Student: The target is the large ribosomal subunit protein eL31, from TACK group archaea. The site spans helices and neighboring strands, mixing charged and hydrophobic side chains.

The target sequence is: MSEEKEKSKSEEEKAVKAEAKKEIVEERIYTVPLSRAWIMPVTKRAPRAIRILKAFIKRHMKADEGSIVISNEVNEEIWSRGIEKPPRKIRVKAAKDKDGIVTVYLAEGD

The starting antibody Fv, numbered sequentially along each chain, is: VH: EVTLKESGPALVKPTQTLTLTCTFSGFSLSERYVSAGWIRQPPGKALEWLANIFRRGIKFYNPSLKNRLTISKDTSKNQVVLTMTNMDPVDTATYYCARIYSVALDVWGQGTMVTVSS VL: DIQMTQSPSSLSASVGDRVTITCLASEDISNYLAWYQQKPGKAPKLLIYAARRLESGVPSRFSGSGSGTDYTLTISSLQPEDFATYYCQQYMYFPFTFGGGTKVEIK

Backbone model:
Amino acid sequence: MSEEKEKSKSEEEKAVKAEAKKEIVEERIYTVPLSRAWIMPVTKRAPRAIRILKAFIKRHMKADEGSIVISNEVNEEIWSRGIEKPPRKIRVKAAKDKDGIVTVYLAEGD
Amino acid sequence: EVTLKESGPALVKPTQTLTLTCTFSGFSLSERYVSAGWIRQPPGKALEWLANIFRRGIKFYNPSLKNRLTISKDTSKNQVVLTMTNMDPVDTATYYCARIYSVALDVWGQGTMVTVSS
Amino acid sequence: DIQMTQSPSSLSASVGDRVTITCLASEDISNYLAWYQQKPGKAPKLLIYAARRLESGVPSRFSGSGSGTDYTLTISSLQPEDFATYYCQQYMYFPFTFGGGTKVEIK
Repeated sequence: MSEEKEKSKSEEEKAVKAEAKKEIVEERIYTVPLSRAWIMPVTKRAPRAIRILKAFIKRHMKADEGSIVISNEVNEEIWSRGIEKPPRKIRVKAAKDKDGIVTVYLAEGD
Repeated sequence: EVTLKESGPALVKPTQTLTLTCTFSGFSLSERYVSAGWIRQPPGKALEWLANIFRRGIKFYNPSLKNRLTISKDTSKNQVVLTMTNMDPVDTATYYCARIYSVALDVWGQGTMVTVSS
Repeated sequence: DIQMTQSPSSLSASVGDRVTITCLASEDISNYLAWYQQKPGKAPKLLIYAARRLESGVPSRFSGSGSGTDYTLTISSLQPEDFATYYCQQYMYFPFTFGGGTKVEIK
């Protein structure tokens, strides 16, 4: 990165607390089908839905699976009706930072 | 600065109901991406997760403590409350509240020691 | 429930040593793993999330690795302030579960 980092102490403190996600290089919105999770035994459906979402993001954003971070709000949505009843689809915003880390948010708002 | 502070009784008799309050400062429970949880630790033992309450009010409980736990929040007071019924001496522990931001417990309160004895 | 088996339960090491702590999950948790440090009389502090992501403000001598069921916390050069008990935690499945802890003592 050749970008100048001439920051005051206050700006560095903000960057540290605001998280690295502010340096986004790629951002996409997807509607991810999760219905194949319902093929699983009922006690494995929500975990399967999470795996389907990560695989979708890996493929469509060309991300390493270890670099995909599912946000709290997405996890809450998938688990919201319990382990047995994940949503059949989910609309997400996937944001890749300069280090290749993809964070997955719900698409509504912001 | 983000801080969490637990409050509640230090001593509870067997069969009584424990009520603990966690007060959040430096951020709002209504912020996007924020949820809260309770964790306990018996003296000299490992951490045990008790309950989470998510921003939209969805609640998750440790099933090993089924029907004994109730978690709630009051966004206007920036507080989360845990209630645990039918206390027993084995429930003696330090009780922590914590914030969940990146799906991990990133900020913890100091904890409050609760002793259950006659 | 996902069982988290942490080893060793305790260890002693000298300042400057490389320390390795392992955590085994009973099922694949897909890097939904956090590491916490707890000093005596204090609340736990988050070190690492997503198996390998360093939390803001945590010294770079701490690192996480692993995948699937096998995870490792490494302290590359142990410092006196690293005397603590370390816990792993999975957050893929409810209920969230913690490892039994690893007490690190400085000689």

How do they meet?

Tutor: The heavy chain faces the target's acidic Glu73, Glu76 and Glu77, while the light chain reaches its Pro47, Ile50 and Arg51. All structures and outcomes here are computed, with no measurements behind them. Each step modifies the parent, meaning the best design so far.

Student: What happens with heavy-chain Phe54 to Lys and light-chain Arg52 to Tyr?

Tutor: The pair is expected to reduce affinity sharply. The lysine keeps contact with target Glu76 and adds a salt bridge to Glu77, while the tyrosine stays against target Gly66 but loses the bridge to Asp64. Either substitution could be responsible.

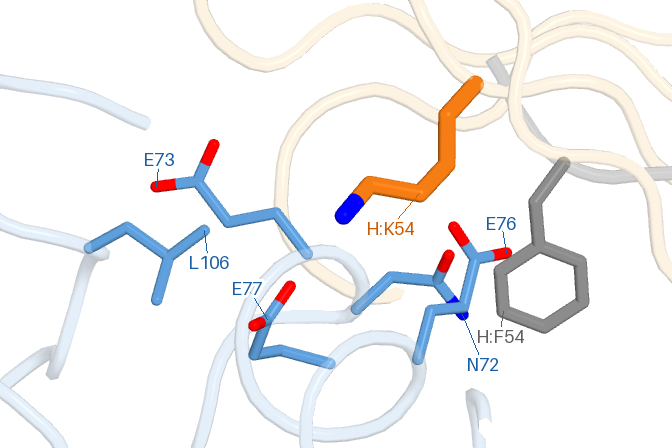
Heavy-chain Phe54 to Lys near target Glu76 and Glu77, with the old side chain gray, the new one orange and target residues blue. The close-ups each come from a single predicted structure, whose polar contacts are dashed; some don't hold up in repeat predictions, and the text doesn't count them.

Student: And heavy-chain Ile58 to Gly?

Tutor: Predicted affinity is essentially unchanged, so the parent stays. Isoleucine rests against target Glu76 and Ser80, whereas glycine only grazes Glu76, suggesting that this packing contributes little.

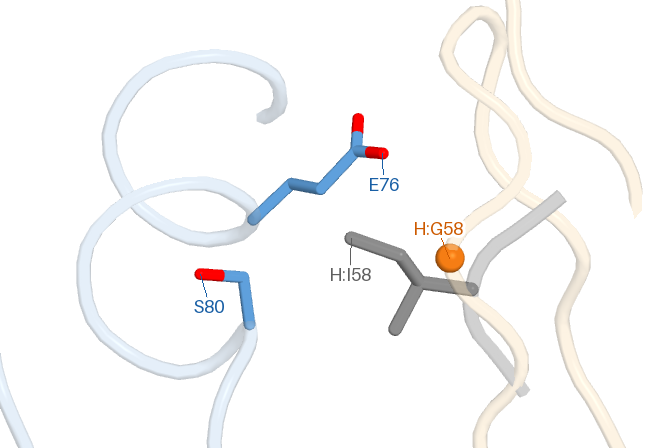
Heavy-chain Ile58 to Gly beside target Glu76 and Ser80.

Student: What about heavy-chain Arg32 to Asn, Phe54 to Lys and Gly57 to Lys?

Tutor: That is a far poorer predicted binder. In the parent, the arginine forms a salt bridge with target Glu73 and a hydrogen bond to the Leu106 backbone, and the phenylalanine lies against target Glu76. The variant cannot be placed reliably, so its contacts offer no explanation.

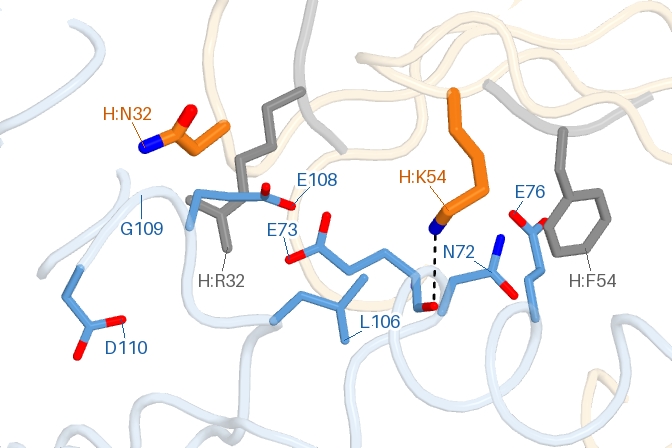
Heavy-chain Arg32 to Asn and Phe54 to Lys, with target Glu73, Glu76 and Leu106.

Student: How does light-chain Arg53 to Phe fare?

Tutor: It is expected to enhance affinity, and becomes the parent. Arginine hydrogen-bonds to target Ser67 and touches Ile101. Phenylalanine gives up that bond and lies against target Val69 and Ile101, two hydrophobic side chains that probably suit a nonpolar ring better than a charge.

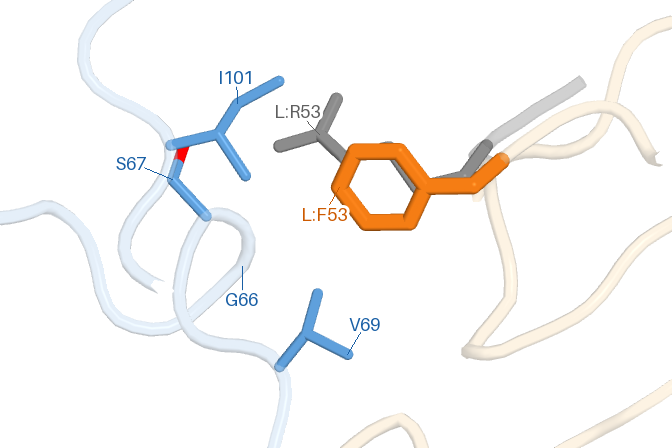
Light-chain Arg53 to Phe among target Ser67, Val69 and Ile101.

Student: Suppose we combine light-chain Tyr32 to Trp, Ala50 to Met and Tyr91 to Asp?

Tutor: The predicted effect is strongly negative. Tryptophan loses the tyrosine's contact with target Ile50 and its hydrogen bond to Asn75. Methionine meets target Val69 and the aspartate's backbone bonds to target Asn75, but the antibody shifts. Added bulk or the new charge may be the trouble.

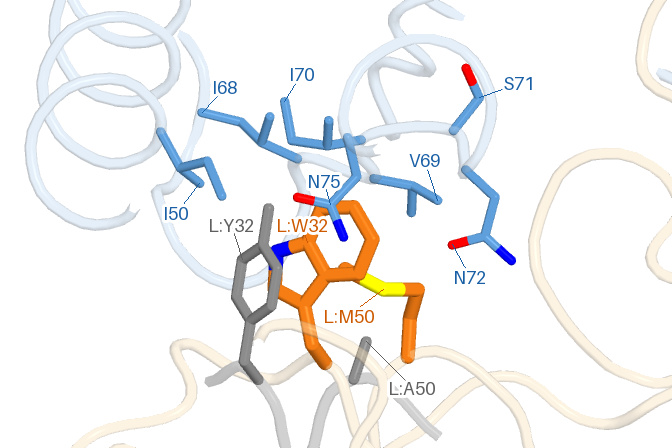
Light-chain Tyr32 to Trp and Ala50 to Met, with target Ile50, Val69, Ile70 and Asn75.

Student: And light-chain Ser30 to Trp with Tyr32 to Ile?

Tutor: This is predicted to destabilize the complex. Tryptophan gains contact with target Arg51, but isoleucine hardly reaches target Ile50 and leaves Ile70 and Asn75 as the pose moves. That surface may need a ring's reach.

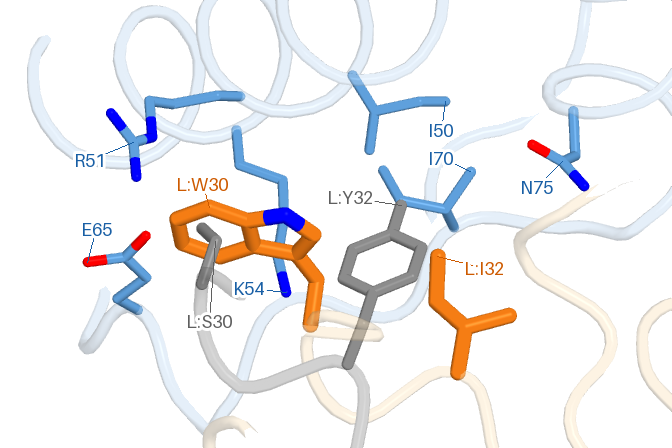
Light-chain Ser30 to Trp and Tyr32 to Ile near target Ile50, Arg51 and Ile70.

Student: What does heavy-chain Phe60 to Trp do?

Tutor: It is expected to reduce affinity. Phenylalanine contacts target Trp79 and Gly82, while tryptophan keeps only Gly82, perhaps because the larger ring fits less well.

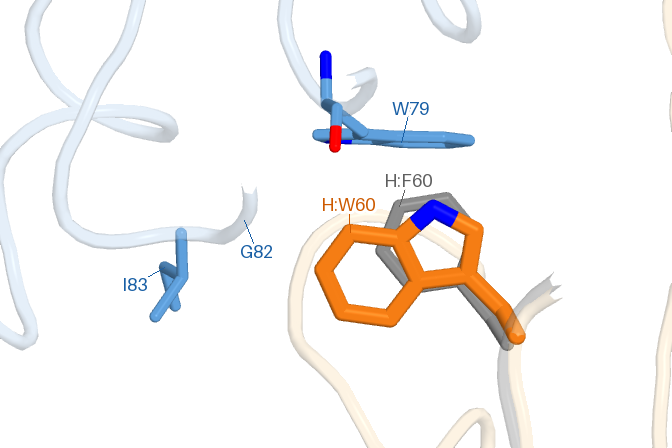
Heavy-chain Phe60 to Trp by target Trp79 and Gly82, with the old binder overlaid on the new pose.

Student: And heavy-chain Ile100 to Gln?

Tutor: The predicted effect is neutral, and isoleucine stays. Both side chains lie against target Asn72. The pose shifts, with gains and losses elsewhere that may cancel.

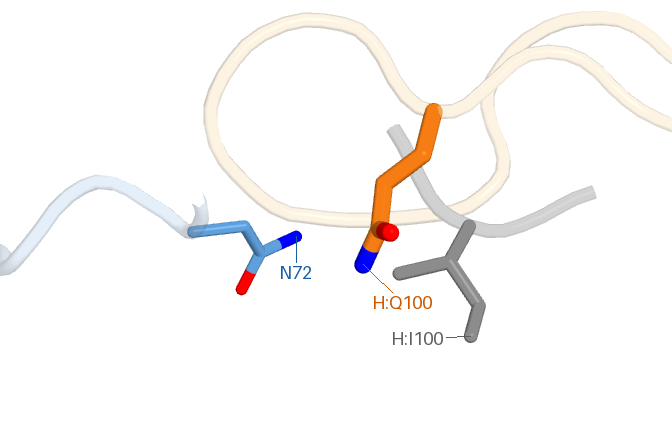
Heavy-chain Ile100 to Gln beside target Asn72.

Student: How about heavy-chain Tyr33 to Arg with light-chain Met92 to Gly?

Tutor: That gives a poorer predicted binder. Arginine adds a salt bridge to target Glu73, which the tyrosine merely touches, but approaches the target's positive Lys93. Glycine gains a backbone bond to target Trp79 yet abandons Pro47, Ile50 and Arg51. Repulsion and lost packing could both contribute.

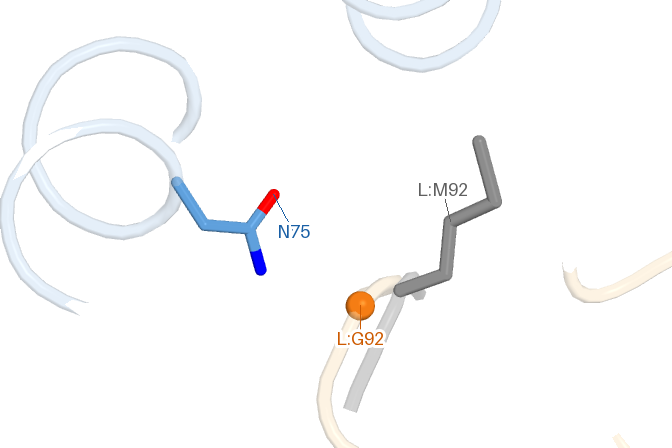
Light-chain Met92 to Gly near target Asn75, with the old binder overlaid on the new pose.

Student: What about light-chain Met92 to Gln alone?

Tutor: It is predicted to destabilize the complex greatly. Methionine nestles against target Pro47, Ile50 and Arg51, whereas glutamine only brushes Pro47 and Arg51. The two are similar in length, so a neutral polar amide seems a poor replacement for hydrophobic packing here.

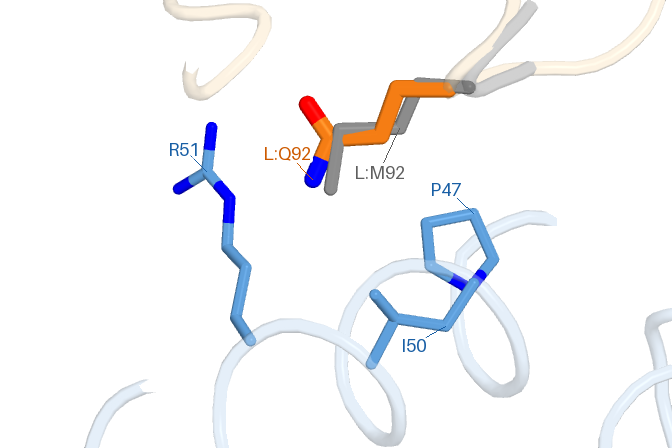
Light-chain Met92 to Gln with target Pro47, Ile50 and Arg51.

Student: And heavy-chain Ser35 to Gly and Phe54 to Ile, plus light-chain Tyr93 to Trp?

Tutor: The predicted effect is large and negative. Glycine loses serine's hydrogen bonds to target Asn72 and Glu76, and isoleucine loses phenylalanine's contact with target Trp79. Tryptophan reaches Trp79 but drops a hydrogen bond to target Arg51. The pose also moves, and no single cause stands out.

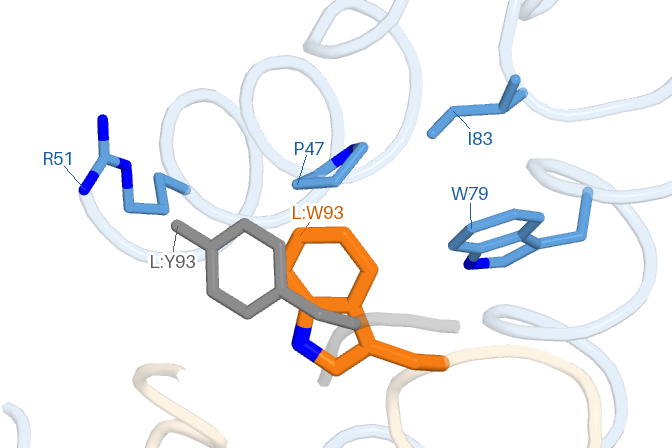
Light-chain Tyr93 to Trp among target Pro47, Arg51 and Trp79.

Student: What comes of heavy-chain Tyr33 to Gly with Ser102 to Ile?

Tutor: Together they are predicted to stabilize the complex, and both carry forward. Isoleucine keeps the backbone-to-backbone hydrogen bond with target Asn72 and adds packing against Ser71 and Tyr105. That plausibly outweighs glycine's fading contact with target Glu73, though neither substitution is tested alone.

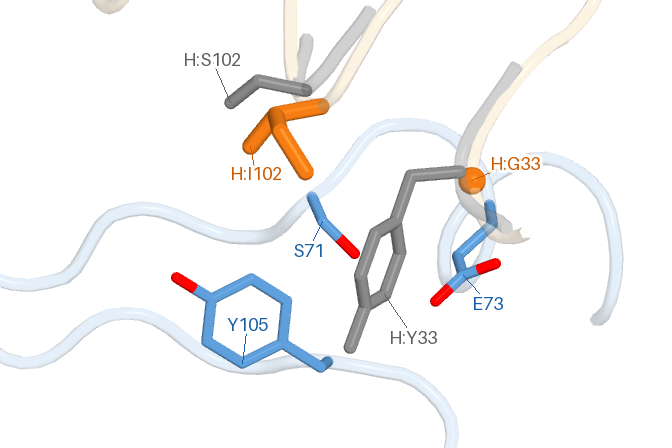
Heavy-chain Ser102 to Ile and Tyr33 to Gly near target Ser71, Glu73 and Tyr105, with the old binder overlaid on the new pose.

Student: And light-chain Tyr32 to Phe?

Tutor: It makes a better predicted binder, which becomes the parent. Both rings contact target Ile50, Ile70 and Asn75. In the preceding parent the hydroxyl no longer bonds to Asn75, so removing it may suit these largely nonpolar surroundings. Light-chain Tyr93 also regains a hydrogen bond to target Arg51.

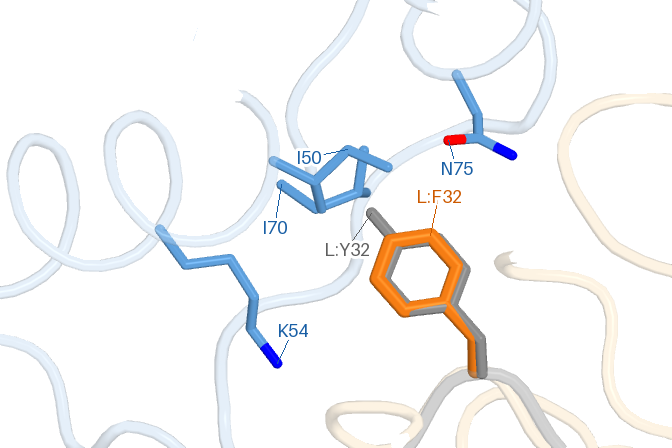
Light-chain Tyr32 to Phe beside target Ile50, Ile70 and Asn75.

Student: What does heavy-chain Leu105 to Phe do?

Tutor: Expected affinity stays about level, so leucine remains. Neither side chain makes a lasting contact with the target.

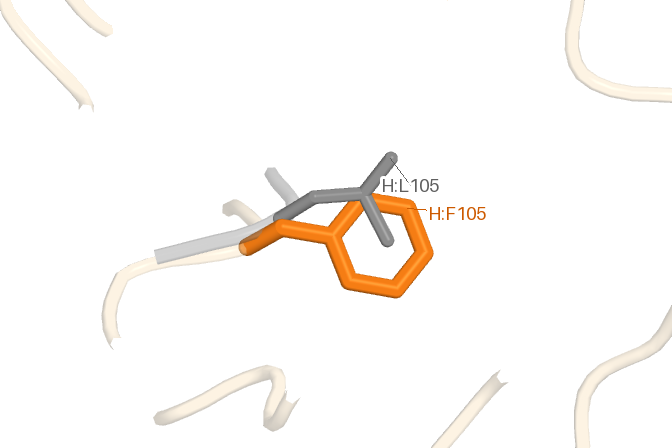
Heavy-chain Leu105 to Phe, with no target residue close enough to draw.

Student: How about heavy-chain Ile100 to His with light-chain Met92 to Glu?

Tutor: This is a comparable predicted binder, and the parent stands. Histidine keeps contact with target Asn72 and adds a backbone hydrogen bond. Glutamate loses methionine's packing but forms a salt bridge with target Arg51, possible compensation that glutamine cannot offer.

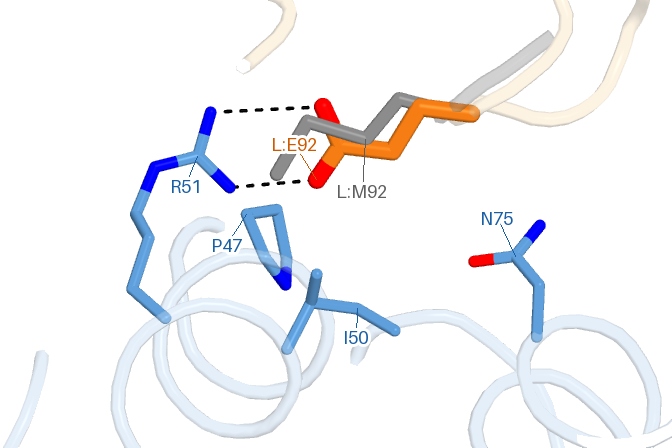
Light-chain Met92 to Glu with target Pro47, Ile50, Arg51 and Asn75.

Student: And heavy-chain Ser35 to Lys, Ile100 to Asn and Val103 to Leu?

Tutor: These are expected to reduce affinity substantially. Lysine touches target Glu76 without serine's hydrogen bond, asparagine withdraws from target Asn72, and leucine, like valine, only skims the surface. A positive charge near an acid does not guarantee a salt bridge.

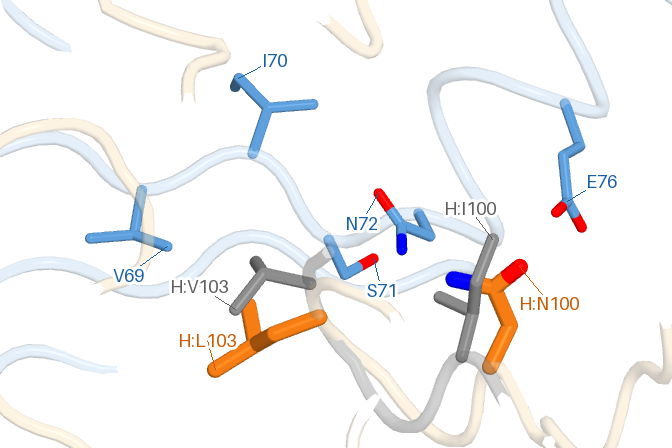
Heavy-chain Val103 to Leu and Ile100 to Asn near target Val69, Ser71 and Asn72.

Student: What about heavy-chain Gly33 to Tyr and Phe54 to Gly, with light-chain Phe96 to Arg?

Tutor: The predicted effect is positive, and all three are kept. Arginine hydrogen-bonds to target Asn72 and Asn75, where phenylalanine makes scant contact. The restored tyrosine bonds to target Lys93 and rests on Tyr105. Glycine largely releases target Glu76, but in the shifted pose heavy-chain Asn52 and Phe60 engage it. Credit belongs to the combination.

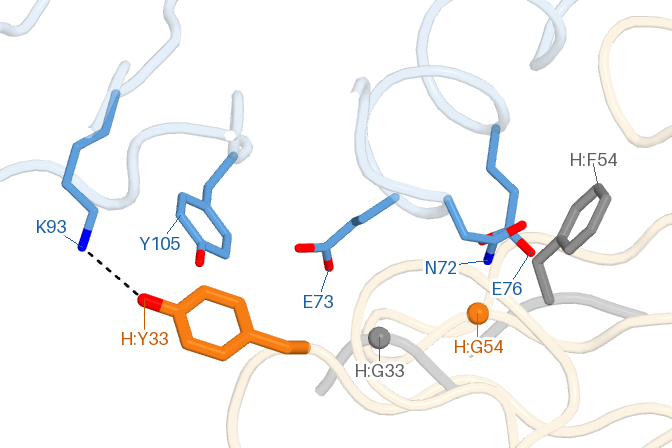
Heavy-chain Gly33 to Tyr and Phe54 to Gly, with target Glu76, Lys93 and Tyr105.

Student: Which design is best overall?

Tutor: That one, a far better predicted binder than the start. It differs by heavy-chain Phe54 to Gly and Ser102 to Ile, and light-chain Tyr32 to Phe, Arg53 to Phe and Phe96 to Arg.

Its sequence is: VH: EVTLKESGPALVKPTQTLTLTCTFSGFSLSERYVSAGWIRQPPGKALEWLANIGRRGIKFYNPSLKNRLTISKDTSKNQVVLTMTNMDPVDTATYYCARIYIVALDVWGQGTMVTVSS VL: DIQMTQSPSSLSASVGDRVTITCLASEDISNFLAWYQQKPGKAPKLLIYAARFLESGVPSRFSGSGSGTDYTLTISSLQPEDFATYYCQQYMYFPRTFGGGTKVEIK

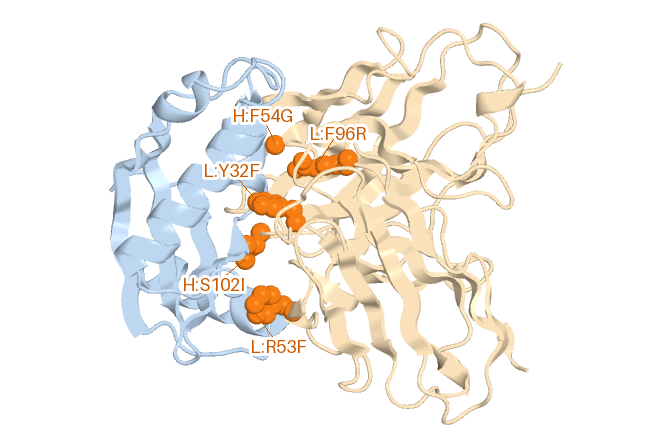
The final complex, with the target pale blue, the binder pale orange and side chains differing from the start as orange spheres.

Student: So what does this target want from a binder?

Tutor: The predictions most clearly favor well-fitted hydrophobic side chains: light-chain Phe53 on target Val69 and Ile101, light-chain Phe32 on target Ile50 and Ile70, light-chain Met92 on target Pro47, Ile50 and Arg51, and heavy-chain Phe60 on target Trp79.

With support only from combined substitutions, they also favor heavy-chain Ile102 against target Tyr105, and hydrogen bonds from heavy-chain Ser35 and light-chain Arg96 to the target's Asn72, Asn75 and Glu76 cluster. Modelled salt bridges join heavy-chain Arg55 and Arg56 to target glutamates, and light-chain Asp28 to target Arg51, though no step varies those positions.

The predictions argue against glutamine at light-chain 92 and tryptophan at heavy-chain 60. Less certainly, they discourage replacing heavy-chain Ser35, putting lysine at heavy-chain 54, or using tryptophan or isoleucine at light-chain 32.